Client: Here are the target, a DUF4262 domain-containing protein from Bradyrhizobium, and a 63-residue minibinder.

Target: MFRDFEWPIAQEEADEALLRNIRERGCHILTGGGDNENPPYAFSVGLALNYAQAEIIVFGMAPLQAARAIDTVCSRATFGKKFIDGDISSDVIPGRKACFVEVPVEFYEKYLGAALWFYQNWPEPFPCLQLVWSDSEGRFPWEAGFDPALRKDQPILRGVS

Starting design: VESSEEKIERVFEELLEEAEREAAVPLSSSGSSSSALRVRRGRKVYIDLTEILRRAEELAAAQ

Here is the predicted structure of the unmutated complex.
Amino acid sequence: MFRDFEWPIAQEEADEALLRNIRERGCHILTGGGDNENPPYAFSVGLALNYAQAEIIVFGMAPLQAARAIDTVCSRATFGKKFIDGDISSDVIPGRKACFVEVPVEFYEKYLGAALWFYQNWPEPFPCLQLVWSDSEGRFPWEAGFDPALRKDQPILRGVS
Amino acid sequence: VESSEEKIERVFEELLEEAEREAAVPLSSSGSSSSALRVRRGRKVYIDLTEILRRAEELAAAQ
């Protein structure tokens, strides 16, 4: 439904890299957080435009694993897979189950600044899913028995039950 | 003997550490203008994982 989306004009080198990756590789992957306010997180920019796939954010994973998980979603989207709210996958994060959870737009400014910049001319808020990983026993943070110490590493931006 | 995956992880971590050091440069010393690692409109500094992963894979394959 995105007929004449106007791309923003790059104002610095980081903008150029983002635009190039979206154009040539399908999406751009960024990491942030790891400060006093937020655990480490990574997110995509470009999946919605290129594949009608919601952007992905993931918390509490080492950056390489996060990049690979997001890259797997991007690769599957290239072949027509669409992940939606409530989907569970066993092969996006090796050795773990993952659940895709819709992210409300009120979280976008806190976490997704580069995506807000890229999609500034988009007529509607771009969609985003949080990739929520399971513990070693296959439990998600909302399930009984999930290790409460791990909840800090993976804030749930929208409750799933 | 280091596997292909172990080599990629090592190189990725080295490149990430370097990018993190560059991102730690105070914004006041670079003013309010954007740095190479900061994306416009954000108060946060983001690091380009797509490029780091690409470089790590290339460097690991070159050996």
């Amino acid at each position: 439904m995105f007929r004449d989306f106007e791309w923003p004009i790059a104002q610095e080198e980081a903008d150029e890299a983002l635009l190039r990756n979206i154009r040539e590789r399908g999406c751009h992957i960024l990491t942030g957080g790891g400060d006093n306010e937020n655990p480490p997180y990574a997110f995509s920019v470009g999946l919605a435009l290129n594949y009608a796939q919601a952007e992905i954010i993931v918390f509490g994973m080492a950056p390489l694993q996060a990049a690979r998980a997001i890259d797997t979603v991007c690769s599957r989207a290239t072949f027509g897979k669409k992940f939606i709210d409530g989907d569970i996958s066993s092969d996006v994060i090796p050795g773990r189950k993952a659940c895709f959870v819709e992210v409300p737009v009120e979280f976008y400014e806190k976490y997704l600044g580069a995506a807000l910049w890229f999609y500034q001319n988009w007529p509607e808020p771009f969609p985003c899913l949080q990739l929520v990983w399971s513990d070693s026993e296959g439990r998600f943070p909302w399930e009984a028995g999930f290790d409460p110490a791990l909840r800090k590493d993976q804030p749930i931006l929208r409750g799933v039950s | 003997v280091e596997s292909s995956e172990e080599k990629i992880e090592r190189v990725f971590e080295e490149l990430l550490e370097e990018a993190e050091r560059e991102a730690a440069v105070p914004l006041s010393s670079s003013g309010s203008s954007s740095s190479a690692l900061r994306v416009r409109r954000g108060r946060k500094v983001y690091i380009d994982l797509t490029e780091i992963l690409r470089r790590a894979e290339e460097l690991a394959a070159a050996q």

How does the binder sit?

Consultant: Nothing here has been made or assayed; structures and outcomes alike are computed. The binder's second strand pairs with a target strand, Ile47 hydrogen-bonding backbone to backbone with the target's Thr31. Leu49 and Thr50, in the binder's second helix, continue that pairing with the target's Ile29, while Tyr46 lies against its Leu30, Phe43 and Ala114. The binder's first helix covers the target's Pro63 and Leu64 and forms a salt bridge with its Arg68. This design is our template, the running best against which candidates are compared.

Client: What does L16M/R38Y/R40E do?

Consultant: Predicted binding is essentially unchanged, so the template stays. Met16 covers the target's Pro63 as leucine did, and the two first-strand positions have little contact before or after.

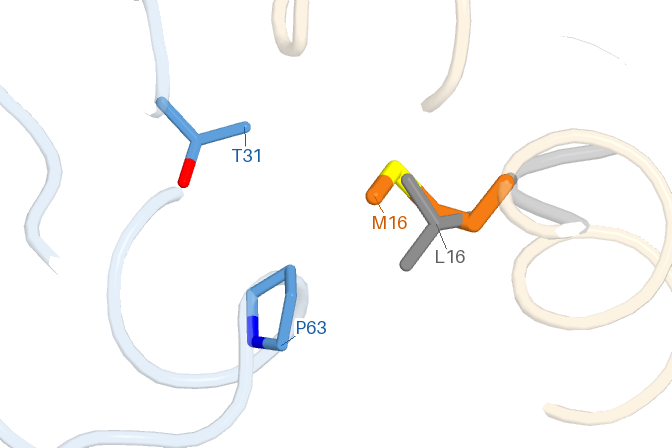
L16M near the target's Thr31 and Pro63, with the old side chain gray, the new one orange and target residues blue. Only one of the repeated predictions is pictured each time, with dashes for its possible hydrogen bonds; the text goes by what most predictions agree on, which may be fewer bonds.

Client: And E5F/F12Y/L49A?

Consultant: A large predicted loss, with no reliable placement. The template's Leu49 nestles among the target's Ile29, Leu30, Thr31, Pro63 and Ala67, a space alanine probably cannot fill. But Glu5's salt bridge is also removed and Phe12 gains a hydroxyl, so the cause is uncertain.

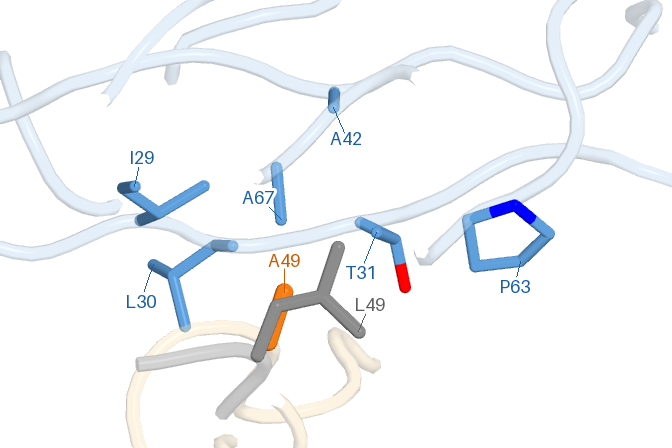
L49A amid the target's Ile29, Leu30, Thr31, Pro63 and Ala67.

Client: How about R38N/I47L/L53F?

Consultant: It is inferior by the score. Leu47 keeps the backbone bond to the target's Thr31, Asn38 stays peripheral, and Phe53, in the second helix, meets the target's Leu64 more fully. These contacts don't explain the decline.

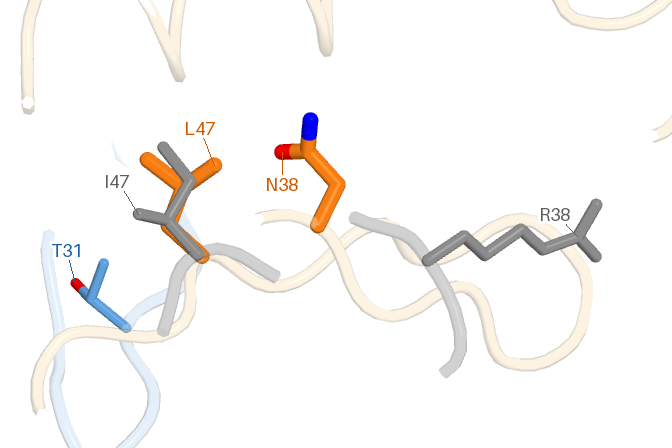
I47L and R38N, with the target's Thr31.

Client: R38N/R41M/D48Y?

Consultant: That is expected to be a weaker binder. Asp48 rested against the target's His28; tyrosine also reaches Ala14, Ala17, Leu18 and Leu30. In the first strand, though, Met41 trades arginine's contact with the target's Trp117 for Gly113 and Ala114. Arginine suits aromatic rings, so that trade may outweigh the added surface.

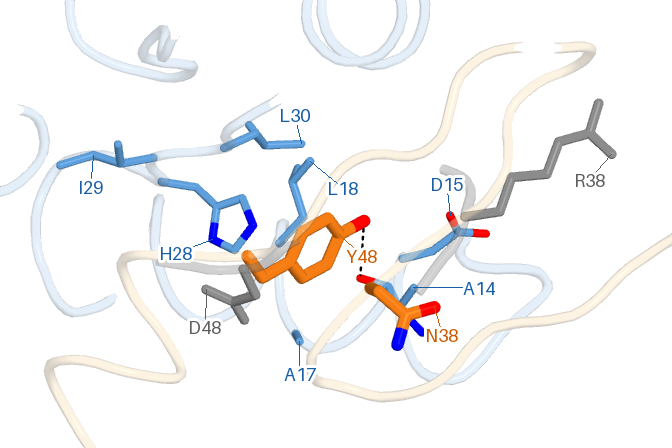
D48Y and R38N, with the target's Ala14, Ala17, Leu18, His28 and Leu30.

Client: What about S34N/L49W/R54L?

Consultant: Far inferior by the score, and the binder cannot be placed with confidence. Ser34, in a loop, had no steady contact and Arg54 only grazed the target's Arg25. That makes Trp49 the likeliest cause, perhaps too bulky for leucine's niche.

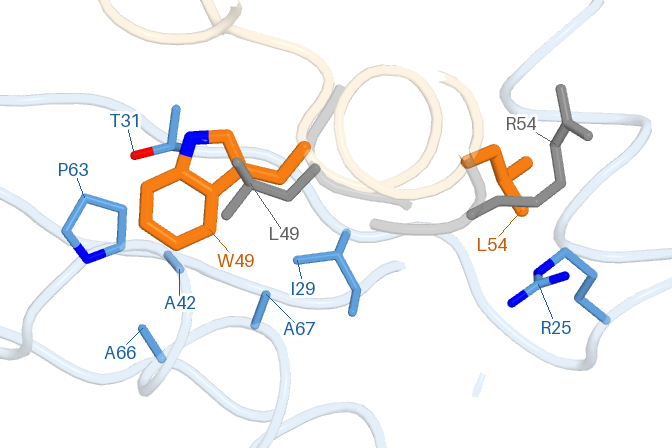
L49W and R54L, with the target's Arg25, Ile29, Thr31, Pro63 and Ala67.

Client: How does F12W/I47V/D48S fare?

Consultant: It's a predicted loss. Trp12 still covers the target's Pro63 and Leu64, Val47 still pairs with Thr31, and Ser48 hydrogen-bonds to His28. With so much preserved, the contacts offer no clear reason.

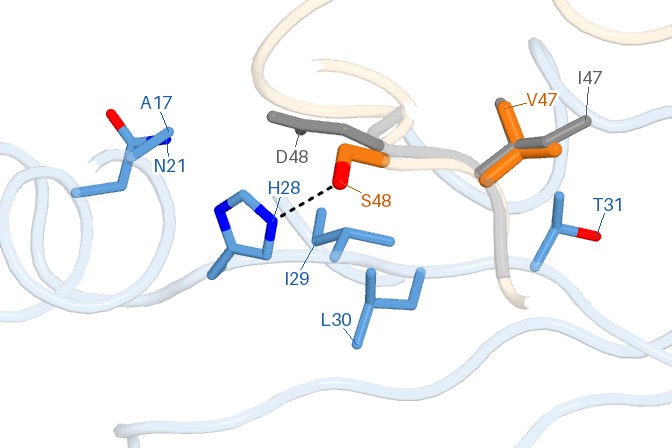
I47V and D48S beside the target's His28, Ile29, Leu30 and Thr31.

Client: And F12L/D48T/L49A?

Consultant: This candidate is expected to be a much weaker binder, with no dependable position on the target. All three swaps to Leu49 so far share that fate, suggesting that its size matters, although each came with other swaps.

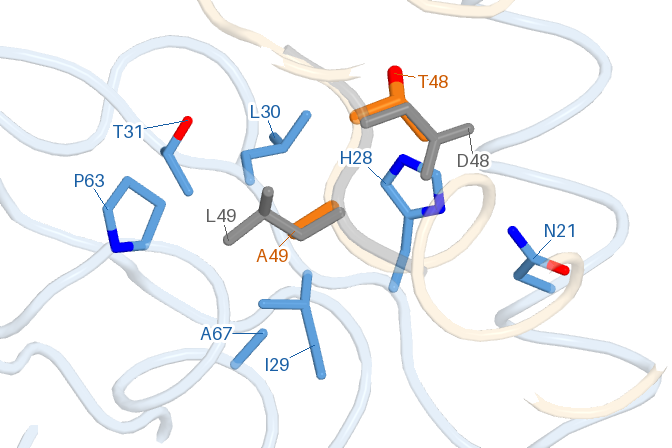
L49A and D48T, with the target's His28, Ile29, Thr31, Pro63 and Ala67.

Client: What happens with E5R/L53I?

Consultant: A predicted loss. The salt bridge from Glu5 to the target's Arg68 gives way to two neighboring positive charges. Repulsion is a plausible cause, even though the binder's Glu9 takes over the bridge. Ile53, like leucine, only brushes the target.

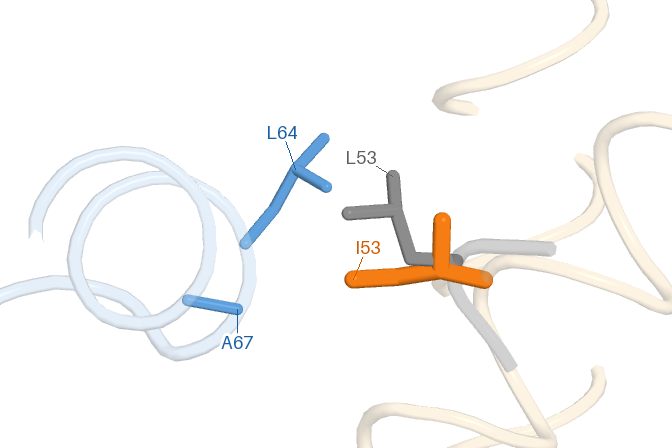
L53I near the target's Leu64 and Ala67.

Client: And with E9R/L16V/L53I?

Consultant: The template is superior by the score. Arg9 keeps glutamate's contact with the target's Leu64 and Ile53 remains marginal, but the shorter Val16 hardly reaches Pro63. Thinner cover of that nonpolar ring may contribute.

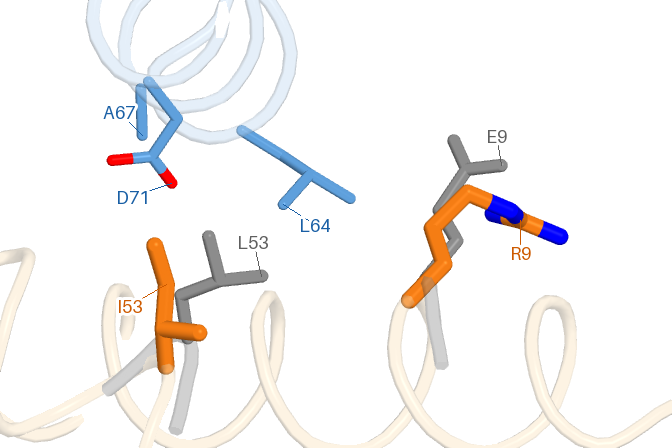
E9R and L53I, with the target's Leu64, Ala67 and Asp71.

Client: F12H/A36I/R41K?

Consultant: Expect a weaker binder. Lys41 keeps the contact with the target's Trp117 and adds a salt bridge to Asp15, while Ile36 stays peripheral. His12 still meets the target's Pro63 and Leu64, but its polar ring may suit them less than phenylalanine.

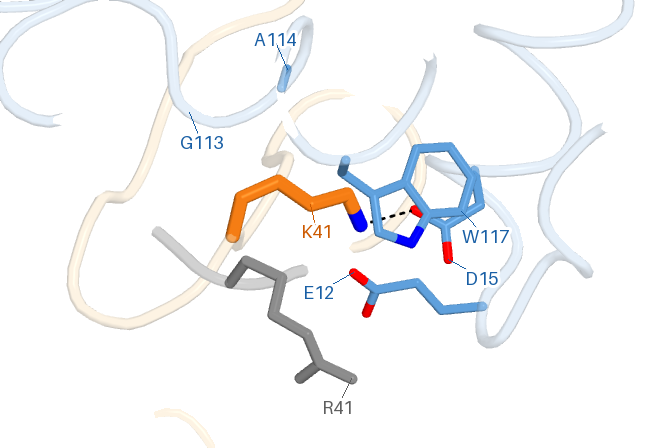
R41K among the target's Asp15, Gly113, Ala114 and Trp117.

Client: What does S32R/R38V/Y46W give?

Consultant: A predicted gain, and it becomes the template. Tyr46 hydrogen-bonded to the target's backbone at Tyr111 and Gly113. Tryptophan bonds to Tyr41 instead, keeps Leu30, Phe43 and Ala114, and spreads over Thr31, Tyr41 and Gly113. The binder's Lys44 gains a bond to the target's Lys110 backbone, though Thr50 loses its backbone pairing. Arg32 and Val38 scarcely meet the target, so the broader ring is the probable, unproven, reason.

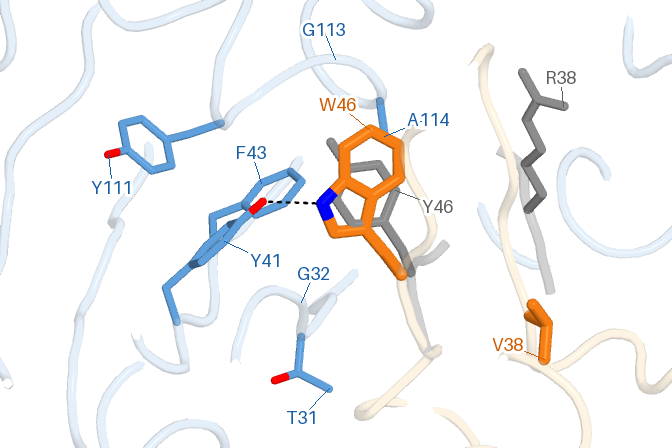
Y46W and R38V, with the target's Thr31, Tyr41, Phe43, Gly113 and Ala114.

Client: From there, R32Y/D48T/T50I?

Consultant: It is far inferior by the score. Tyr32 reaches the target's Trp117 and Thr48 stays against His28, but the binder shifts and Arg41 loses the salt bridge it makes to the target's Asp15 in this template. Ile50 touches more residues than threonine yet lacks the hydroxyl that bonded to the target's Ile29 backbone, which may unsettle the pairing.

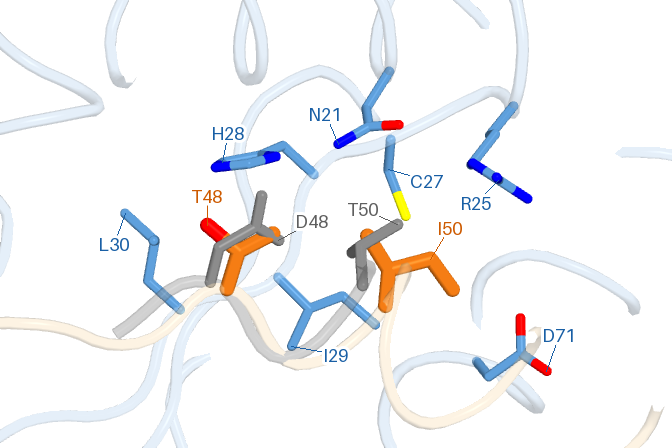
T50I and D48T, with the target's Asn21, Arg25, His28 and Ile29.

Client: How about A36E/I47P/E57R?

Consultant: The predicted loss is large. Proline has no backbone NH, and position 47 loses its bond to the target's Thr31, probably disrupting the strand pairing. The binder moves and Trp46 lets go of the target's Tyr41. Glu36 also gives up alanine's contact with the target's Glu13, and Arg57's new salt bridge to Asp71 doesn't compensate.

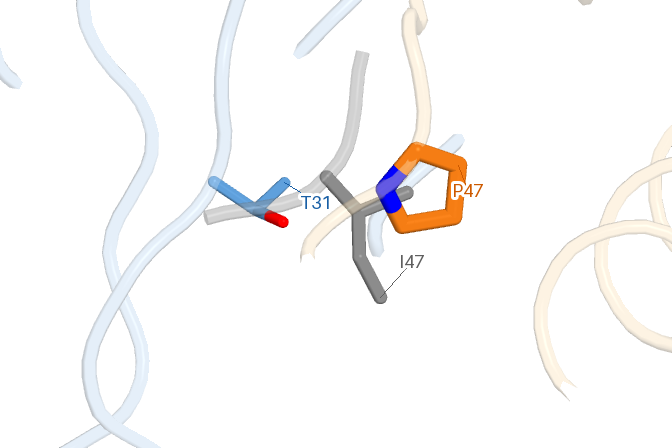
I47P beside the target's Thr31.

Client: F12L/R41G/L53E?

Consultant: It is expected to be a far weaker binder, and its placement is unresolved. Glycine removes the side chain that engaged the target's Asp15 and Trp117, and may loosen the first strand. Leu12 is smaller than phenylalanine, and Glu53 puts charge where leucine skimmed the target's Leu64, Ala67 and Asp71. Any of these could contribute.

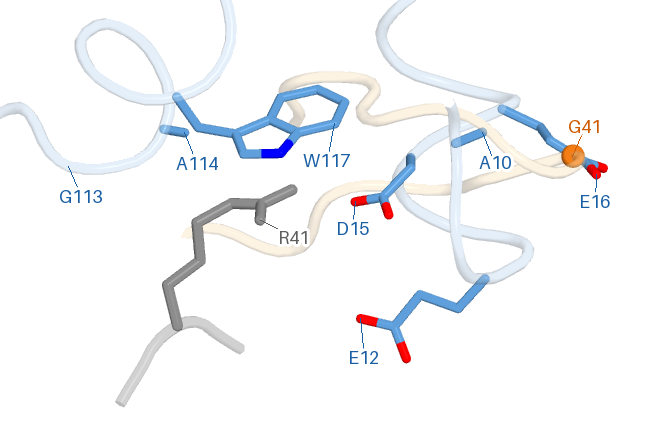
R41G laid onto the template's pose, with the target's Asp15, Gly113, Ala114 and Trp117.

Client: And A36P/V39M?

Consultant: This one is superior by the score and is carried forward as the template. In the first strand, Val39 touched the target's Leu30; the longer, flexible methionine reaches Ala14, Asp15, Leu18 and Ala114 instead. Filling that largely nonpolar space probably helps. Pro36 has less contact than alanine but might stiffen its loop, so the credit can't be divided.

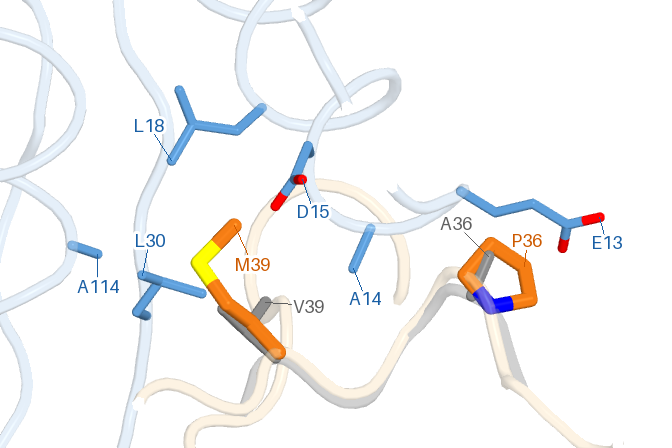
V39M and A36P, with the target's Glu13, Ala14, Asp15, Leu18, Leu30 and Ala114.

Client: What about D48S/R54Q?

Consultant: The two are level by the score, so the template stands. Ser48 hydrogen-bonds to the target's His28, where aspartate rested, and Gln54 lies along the target's Arg25 as arginine did. Both positions seem to tolerate these polar alternatives.

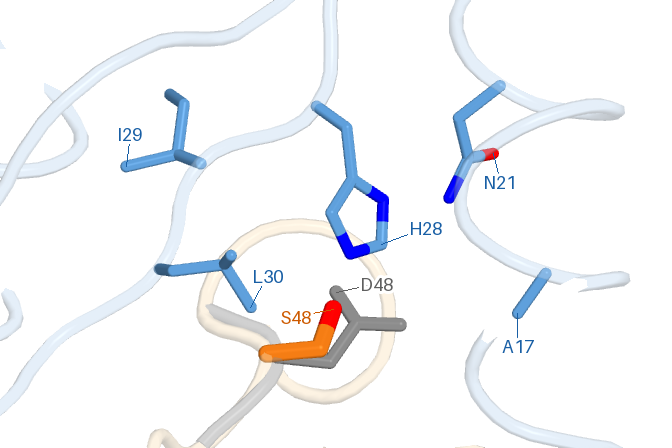
D48S near the target's Asn21, His28 and Ile29.

Client: Which design is best overall?

Consultant: The one carrying S32R/A36P/R38V/V39M/Y46W. It is expected to be a much stronger binder than the starting design, and its interface is modelled with confidence.

Final design: VESSEEKIERVFEELLEEAEREAAVPLSSSGRSSSPLVMRRGRKVWIDLTEILRRAEELAAAQ

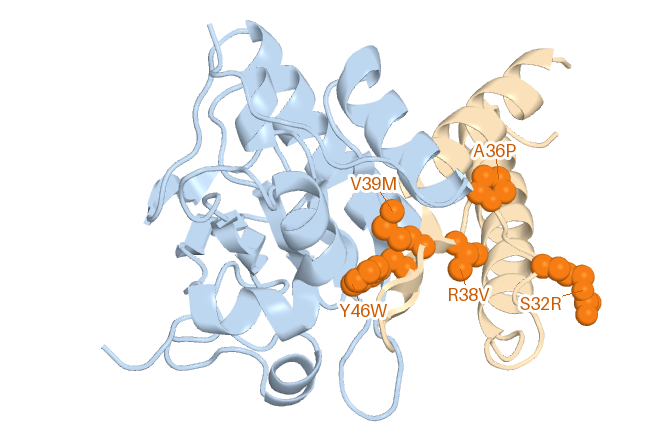
The whole final complex, target pale blue and binder pale orange, with side chains that differ from the start as orange spheres.

Client: So what does this target want from a binder?

Consultant: The predictions favor backbone pairing from binder positions 47 and 49 to the target's Thr31 and Ile29, with leucine filling the niche at 49 and threonine offering a hydroxyl at 50. They favor a broad aromatic at 46 against the target's Phe43 and Ala114, a long nonpolar side chain at 39, and arginine at 41 for the target's Asp15 and Trp117. On the first helix, they favor phenylalanine at 12 and leucine or methionine at 16 over the target's Pro63, with an acid at 5 facing its Arg68.

They argue against proline at 47, alanine or tryptophan at 49, isoleucine at 50, glycine at 41 and a positive charge at 5. Because the swaps came in groups, each of these preferences is an inference.